A tryptophan on a β-strand marks this site on the Holliday junction resolvasome RuvABC endonuclease subunit from Methylobacteriaceae. Beside it runs a helix that mixes acidic and nonpolar side chains. The binder is a helical minibinder of 75 residues. All structures and binding outcomes here are computed, and none has been tested by experiment.

Target sequence: MALPKILALDLATRLGWACGSPDGEPTYGSKLLPSTGPEIGRFGDAYDEWLLDMITLENPALVVFEAPFVSGTGNANTARKLMGLCWQTELACYRRQIRCMEHGNTSVKKLFAGSGRAEKHEMIAAAQRHGWNPKDDHAADALGLWACAVHEKAPKYSRLKLGALGAVRAA

Starting binder sequence: MSYEALAGLSPEELIRAIERAFSELGEERFERLYRNNPKFRGIYEIFSRRARRGSRDPDAYRRILYRLSQLLEAQ

Here is the predicted structure of the unmutated complex.
């Protein structure tokens, strides 16, 4: 019997997602949420529909998310939309008795790509070293978050153990 | 069927494949699965809602087809 699934979400207007059992291979991708201008309710409704469908299709036991960066110089509508994604994720999980956790961006980059300053291409390259083929950095970030969640919650199945990287360092 | 193998299909191709998978079950098997399998029911309801709204989101239909195929292979 497969272990319970982990759903990892890199929250943004183009969000990344990765989902799978710790002992299996994840599926992954990205989703561009609609441009709604000042209609924050329409934006939230689109995310809510997507998230609830994802939960129905994947049936995760744990959702981990990385909060979006909110610039101090950005406009208020963007800030409300991005923080709303966090709140909506927590609420959906609460209502369904699914464990929900937030993760920091810097710690994911450090654990997954080897540097807390990892850039987009470095996150994609890290995912490729694990045999994954994300089409963009959003999916790669979500894969990194998923791998970190596996490392923390099911360390026996961690992809982040040095054994997978030991040949590179032994040279 | 791998998830990546579905990446090249258009929304229209994905919708047709999903419709074919449902229709090929026949009425009796469809009813049995719908009544007795909450995951099958959820997949069908998600597909029906999105199709009724005219959605052309290929990622949504790709995920629906992928999970439907896995469920049917396990039956």
């Amino acid at each position: 019997m497969a272990l319970p699934k982990i759903l990892a979400l890199d929250l943004a207007t183009r969000l990344g997602w990765a989902c799978g059992s710790p002992d299996g291979e994840p599926t992954y991708g990205s989703k561009l949420l609609p441009s709604t201008g000042p209609e924050i309710g329409r934006f939230g409704d689109a995310y809510d529909e997507w998230l609830l469908d994802m939960i129905t299709l994947e049936n995760p036991a744990l959702v981990v998310f990385e909060a979006p960066f909110v610039s101090g110089t950005g406009n208020a509508n963007t800030a409300r939309k991005l923080m709303g994604l966090c709140w909506q994720t927590e609420l959906a999980c609460y209502r369904r008795q699914i464990r929900c956790m937030e993760h920091g961006n810097t710690s994911v980059k450090k654990l997954f790509a080897g540097s807390g300053r990892a850039e987009k291409h470095e996150m994609i390259a890290a995912a490729q070293r694990h045999g994954w083929n994300p089409k963009d950095d959003h999916a790669a970030d979500a894969l990194g978050l998923w791998a970190c969640a596996v490392h923390e919650k099911a360390p026996k199945y961690s992809r982040l153990k040095l054994g997978a990287l030991g040949a590179v360092r032994a040279a | 069927m791998s998830y990546e193998a579905l990446a090249g299909l258009s929304p229209e191709e994905l919708i047709r494949a999903i419709e074919r998978a449902f229709s090929e079950l026949g009425e009796e098997r469809f009813e049995r699965l719908y009544r007795n399998n909450p995951k099958f029911r959820g997949i069908y309801e998600i597909f029906s809602r999105r199709a009724r709204r005219g959605s052309r989101d290929p990622d949504a239909y790709r995920r629906i087809l992928y999970r439907l195929s896995q469920l049917l292979e396990a039956q």

In the starting model, Y3 on the binder's helix 1 rests against the target's strand residues W17 and T27. On binder helix 4, I46 lies against the target helix, while R49, R50 and R53 pair with its acids, E49 and D53. From binder helix 5, R63 reaches target W17 and M54, and I64 meets target L57.

The first mutant, R50H+R63E, is predicted to bind worse than the starting design. Binder R50 forms a salt bridge with target D53, which the shorter, mostly neutral histidine only grazes. Glutamate at binder position 63 leaves target W17 and M54 for L57 and sits near the like charge of target E58. Binder helix 1 also loses contact with target W17 and Y28. Both edits make the binder less positive against an acidic surface, a plausible cause, although their shares cannot be separated.

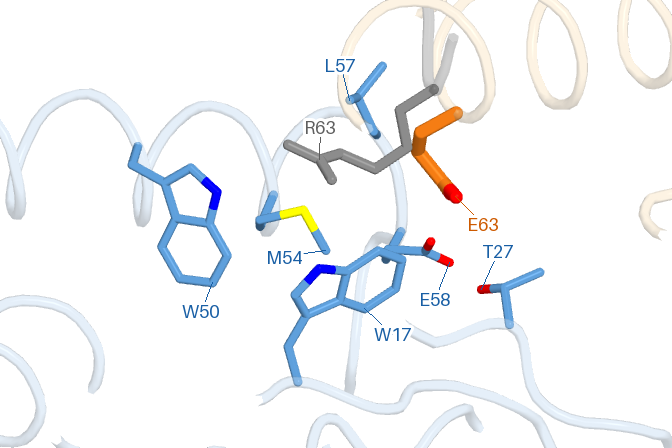
Binder edit R63E with target W17, T27, W50, M54, L57 and E58, showing the old side chain in gray, the new one in orange and target residues in blue. The close-ups each come from a single predicted structure, whose polar contacts are dashed; the discussion ignores those that don't recur across predictions.

Against the target, the R63F mutant is predicted to perform far worse than the starting design. The arginine lies along target W17 and M54, but with phenylalanine the binder cannot be placed reliably, so there are no new contacts to inspect. A bulky, rigid ring may fit poorly here, even among nonpolar neighbors.

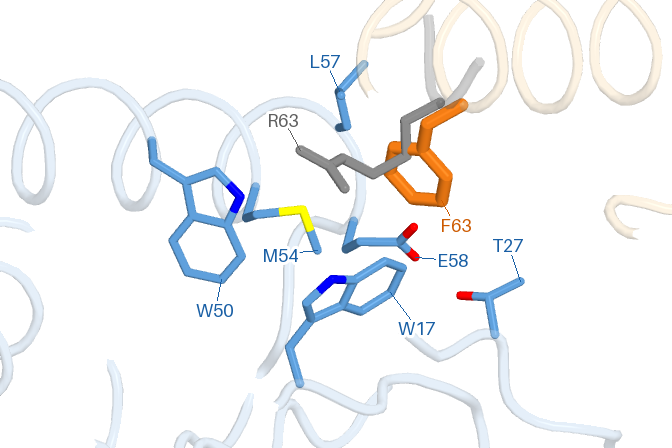
Binder edit R63F with target W17, T27, W50, M54, L57 and E58.

For E4V+R49A, the prediction is greatly weakened binding relative to the starting design. Valine lacks the polar side chain of binder E4, which hydrogen-bonds to target Y28, and alanine cannot form the salt bridges from binder R49 to target E49 and D53. No dependable model of the complex emerges, and either loss could be responsible.

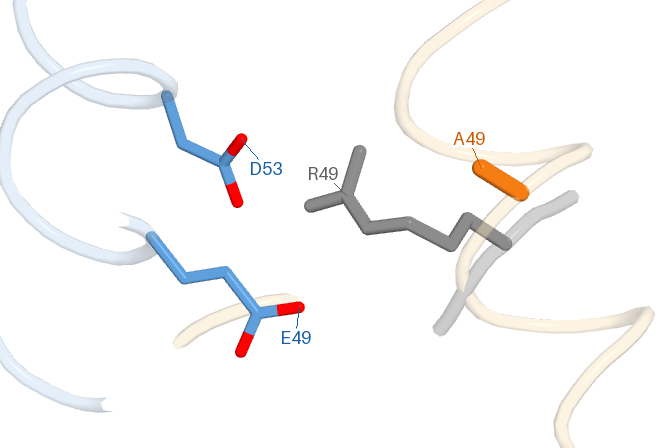
Binder edit R49A with target E49 and D53.

The pair A7G+I46V is computed to enhance affinity over the starting design. Binder A7 only brushes target K135, and glycine makes no lasting contact here. Valine at binder position 46 is one carbon smaller than isoleucine yet still meets target D53, T56 and L57. Binder I43 now reaches target L57 and binder K39 no longer sits near the like charge of target K5, although the hydrogen bond to target Y28 disappears. The smaller side chains may let the helices settle more comfortably. Both edits are carried forward.

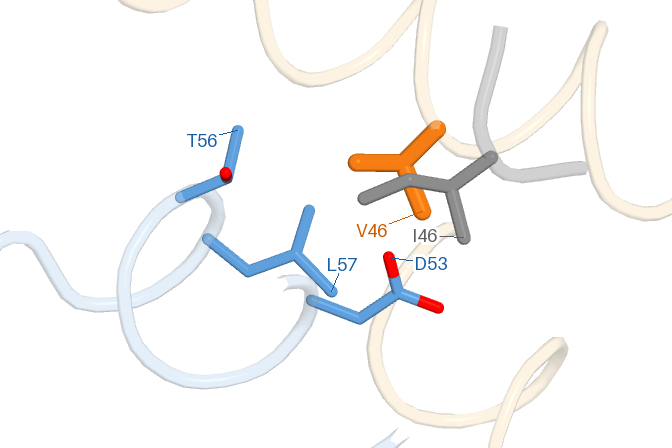
Binder edit I46V with target D53, T56 and L57.

In predicted binding, V46T+R50A is impaired compared with the best design so far. Threonine resembles valine in shape but brings a hydroxyl, and it keeps target D53 and L57 while losing T56. Binder R50, which in this background bridges to target E49 and D53, becomes an alanine with no stable partner. Neighboring arginines rearrange, with binder R49 losing its bridge to target E49 and binder R53 gaining one to target D53. This apparently does not make up for the losses.

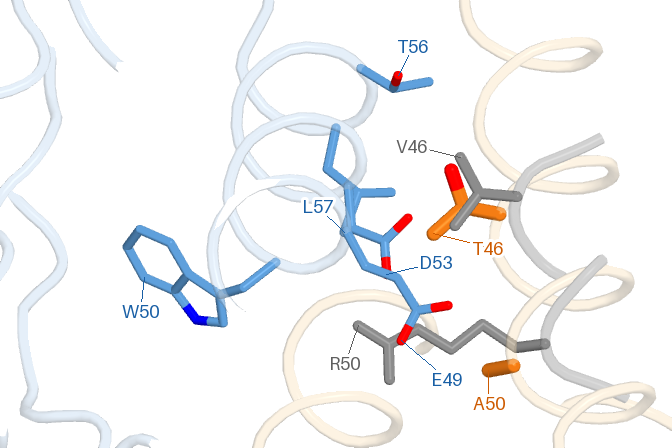
Binder edits V46T+R50A with target E49, W50, D53, T56 and L57.

Mutant Y3S is modelled as a weaker binder than the best design so far. The tyrosine ring covers target W17 and T27, whereas serine finds no lasting partner, and some packing against the target helix is lost too. Since this edit stands alone, it suggests that a large side chain at binder position 3 helps anchor helix 1 to the target's strands.

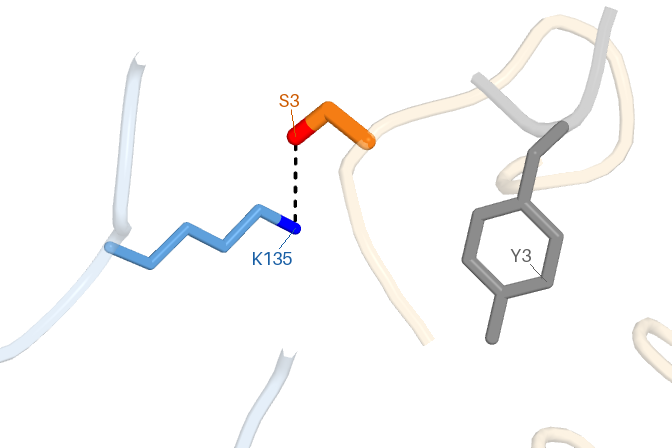
Binder edit Y3S with target K135, the old binder superimposed on the new pose.

Versus the best design so far, R49L+I64L is predicted to bind far worse. Leucine cannot reproduce the salt bridges from binder R49 to target E49 and D53, and the second edit moves the branch point of the side chain facing target L57. The complex is too uncertain to show whether lost charge or altered shape matters more.

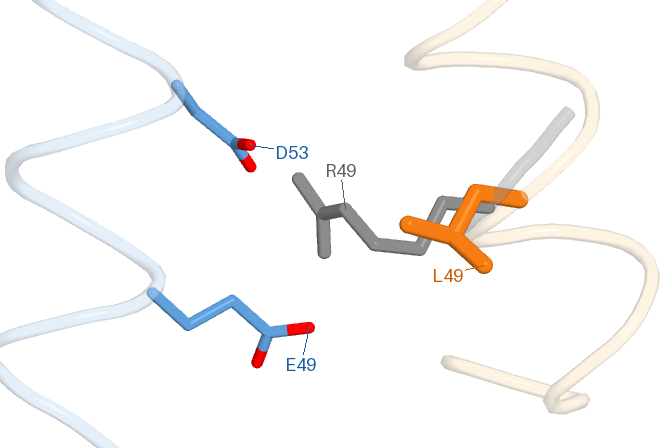
Binder edit R49L with target E49 and D53.

Against the target, Y3W is expected to perform better than the best design so far. Tryptophan touches the same target residues as tyrosine, W17 and T27, but offers a broader aromatic face. Binder R63 also gains a hydrogen bond to target T27 and a salt bridge to target E58. The benefit may therefore come from both the larger ring and adjustments nearby. W3 joins G7 and V46 in the design carried forward.

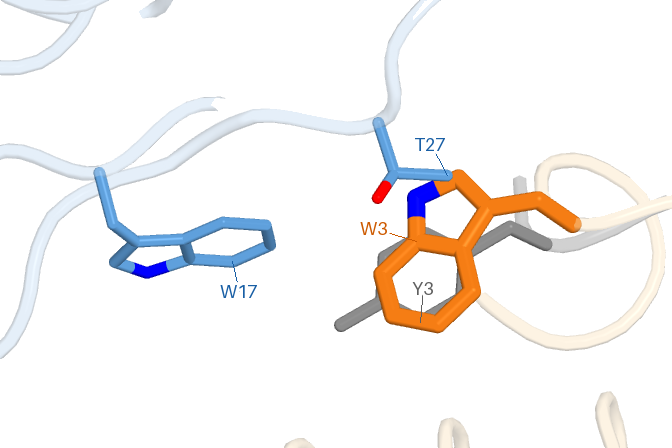
Binder edit Y3W with target W17 and T27.

For I43E+R63K, computed binding is weakened relative to the best design so far. Glutamate at binder position 43 still meets target L57, but sets a charge against a nonpolar side chain. Lysine keeps the arginine's bonds to target T27 and E58, yet loses W17 and M54 and approaches the positive target K5. Either mismatch might outweigh the contacts that binder helix 1 gains with target Y28.

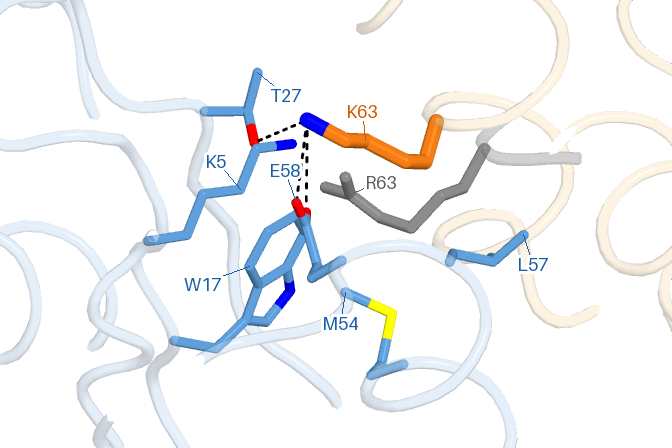
Binder edit R63K with target K5, W17, T27, M54, L57 and E58.

The pair V46Y+R63Q is predicted to reduce affinity sharply from that of the best design so far. Tyrosine may be too large for the valine's place against target D53, T56 and L57, while neutral glutamine cannot keep the salt bridge to target E58. Without a trustworthy model of this complex, neither explanation can be checked.

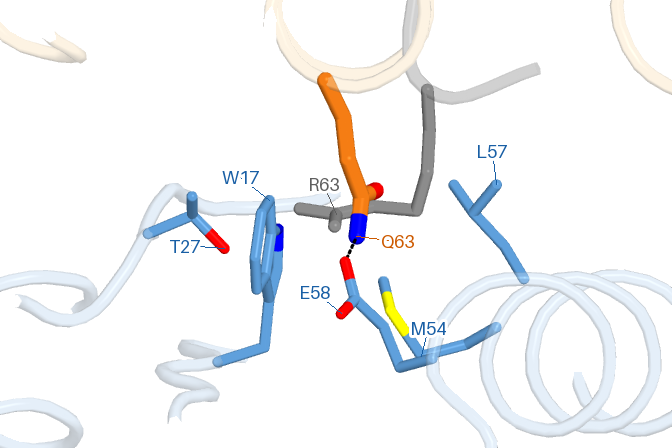
Binder edit R63Q with target W17, T27, M54, L57 and E58.

In modelled binding, R49K+I64L is severely impaired compared with the best design so far. Lysine still bridges to target E49 and D53, and leucine still meets target L57. Elsewhere, binder V46 loses target T56 and binder R63 loses target W17 and T27, while helix 1 gains target Y28. These shifts do not readily explain so large a drop, a reminder that conservative edits can be costly.

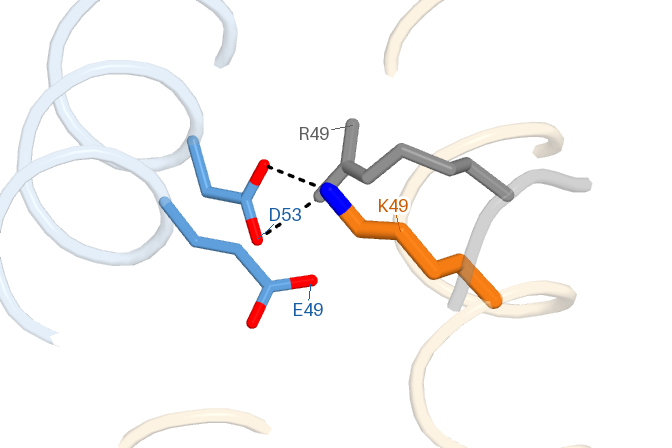
Binder edit R49K with target E49 and D53.

Mutant P58A behaves in prediction as a far poorer binder than the best design so far. The proline has no persistent contact with the target, yet with alanine the binder finds no reliable placement. Proline restricts the backbone, so it may shape the start of binder helix 5 and position the interface indirectly.

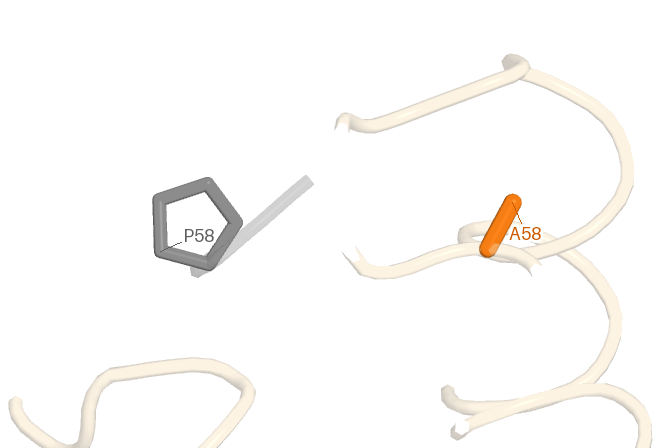
Binder edit P58A, with the mutant superimposed on the earlier design's pose and no target residue close enough to draw.

Versus the best design so far, R63T+Q70E is predicted to bind better. Threonine retains packing against target L57 and E58 but gives up the arginine's other contacts, and binder position 70 has no stable target partner before or after. Binder I43 loses target L57, while binder W3 and E4 both settle against target Y28, with E4 regaining its hydrogen bond. Similar Y28 contacts appear in poorer mutants, so the contacts leave this gain unexplained. Both edits are carried forward, though neither can be credited alone.

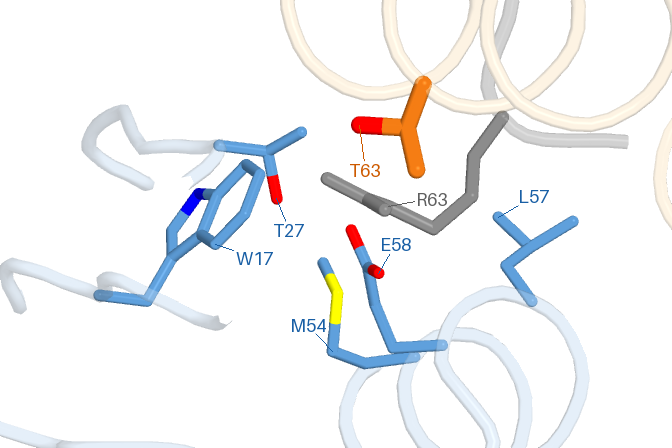
Binder edit R63T with target W17, T27, M54, L57 and E58.

Against the target, W3F+D59E is computed to perform far worse than the best design so far. Phenylalanine keeps target T27 and Y28 but no longer reaches W17. Glutamate, like the aspartate it replaces, touches target G29 and hydrogen-bonds to the backbone of target S30. Binder T63 also loses target E58. The smaller ring is a plausible cause, but the longer acid may contribute.

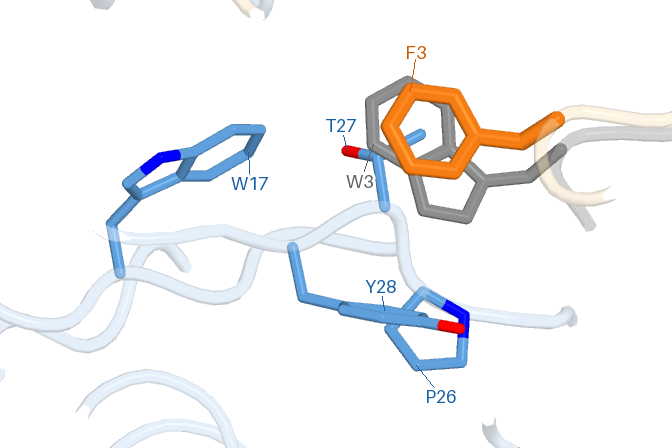
Binder edit W3F with target W17, P26, T27 and Y28.

For W3E+R67H, the prediction is much weaker binding than that of the best design so far. Glutamate keeps none of the tryptophan's contacts with target W17, T27 and Y28. Histidine touches target L57 and replaces the salt bridge to target E58 with a hydrogen bond. The binder shifts and forms new salt bridges to target E49 and K31, which apparently cannot offset the losses.

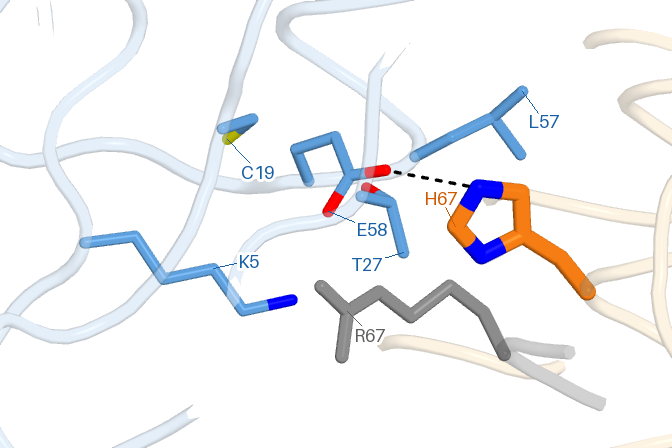
Binder edit R67H with target K5, C19, T27, L57 and E58.

The best design overall carries Y3W+A7G+I46V+R63T+Q70E. It is predicted to bind far better than the starting design, and its interface is modelled with confidence.

Final binder sequence: MSWEALGGLSPEELIRAIERAFSELGEERFERLYRNNPKFRGIYEVFSRRARRGSRDPDAYRTILYRLSELLEAQ

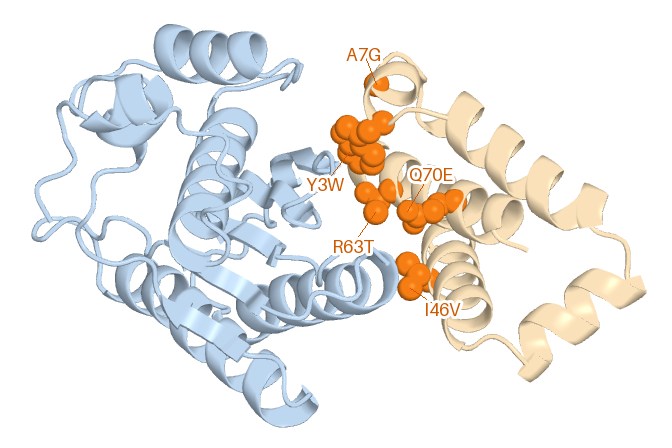
The whole final complex, with the target in pale blue, the binder in pale orange and the side chains that differ from the start as orange spheres.

On this target's strands, the predictions favor a broad aromatic side chain at binder position 3, with tryptophan the best of those tried, lying across target W17, T27 and Y28. Hydrogen bonds from binder E4, G7 and D59 to target Y28, K135 and S30, respectively, accompany it. On the target helix, they favor a compact nonpolar residue at binder position 46, isoleucine at 64 beside target L57, and arginines at 49, 50 and 53 facing target E49 and D53. Binder position 63 can be as small as threonine, at least alongside E70, while binder R67 pairs with target E58.

The predictions argue against a small polar residue at binder position 3, phenylalanine at 63 and loss of P58. On the less direct evidence of paired edits, they also discourage replacing binder R49 or R50, or introducing a bulky or polar residue at 46, an acid at 43 or leucine at 64.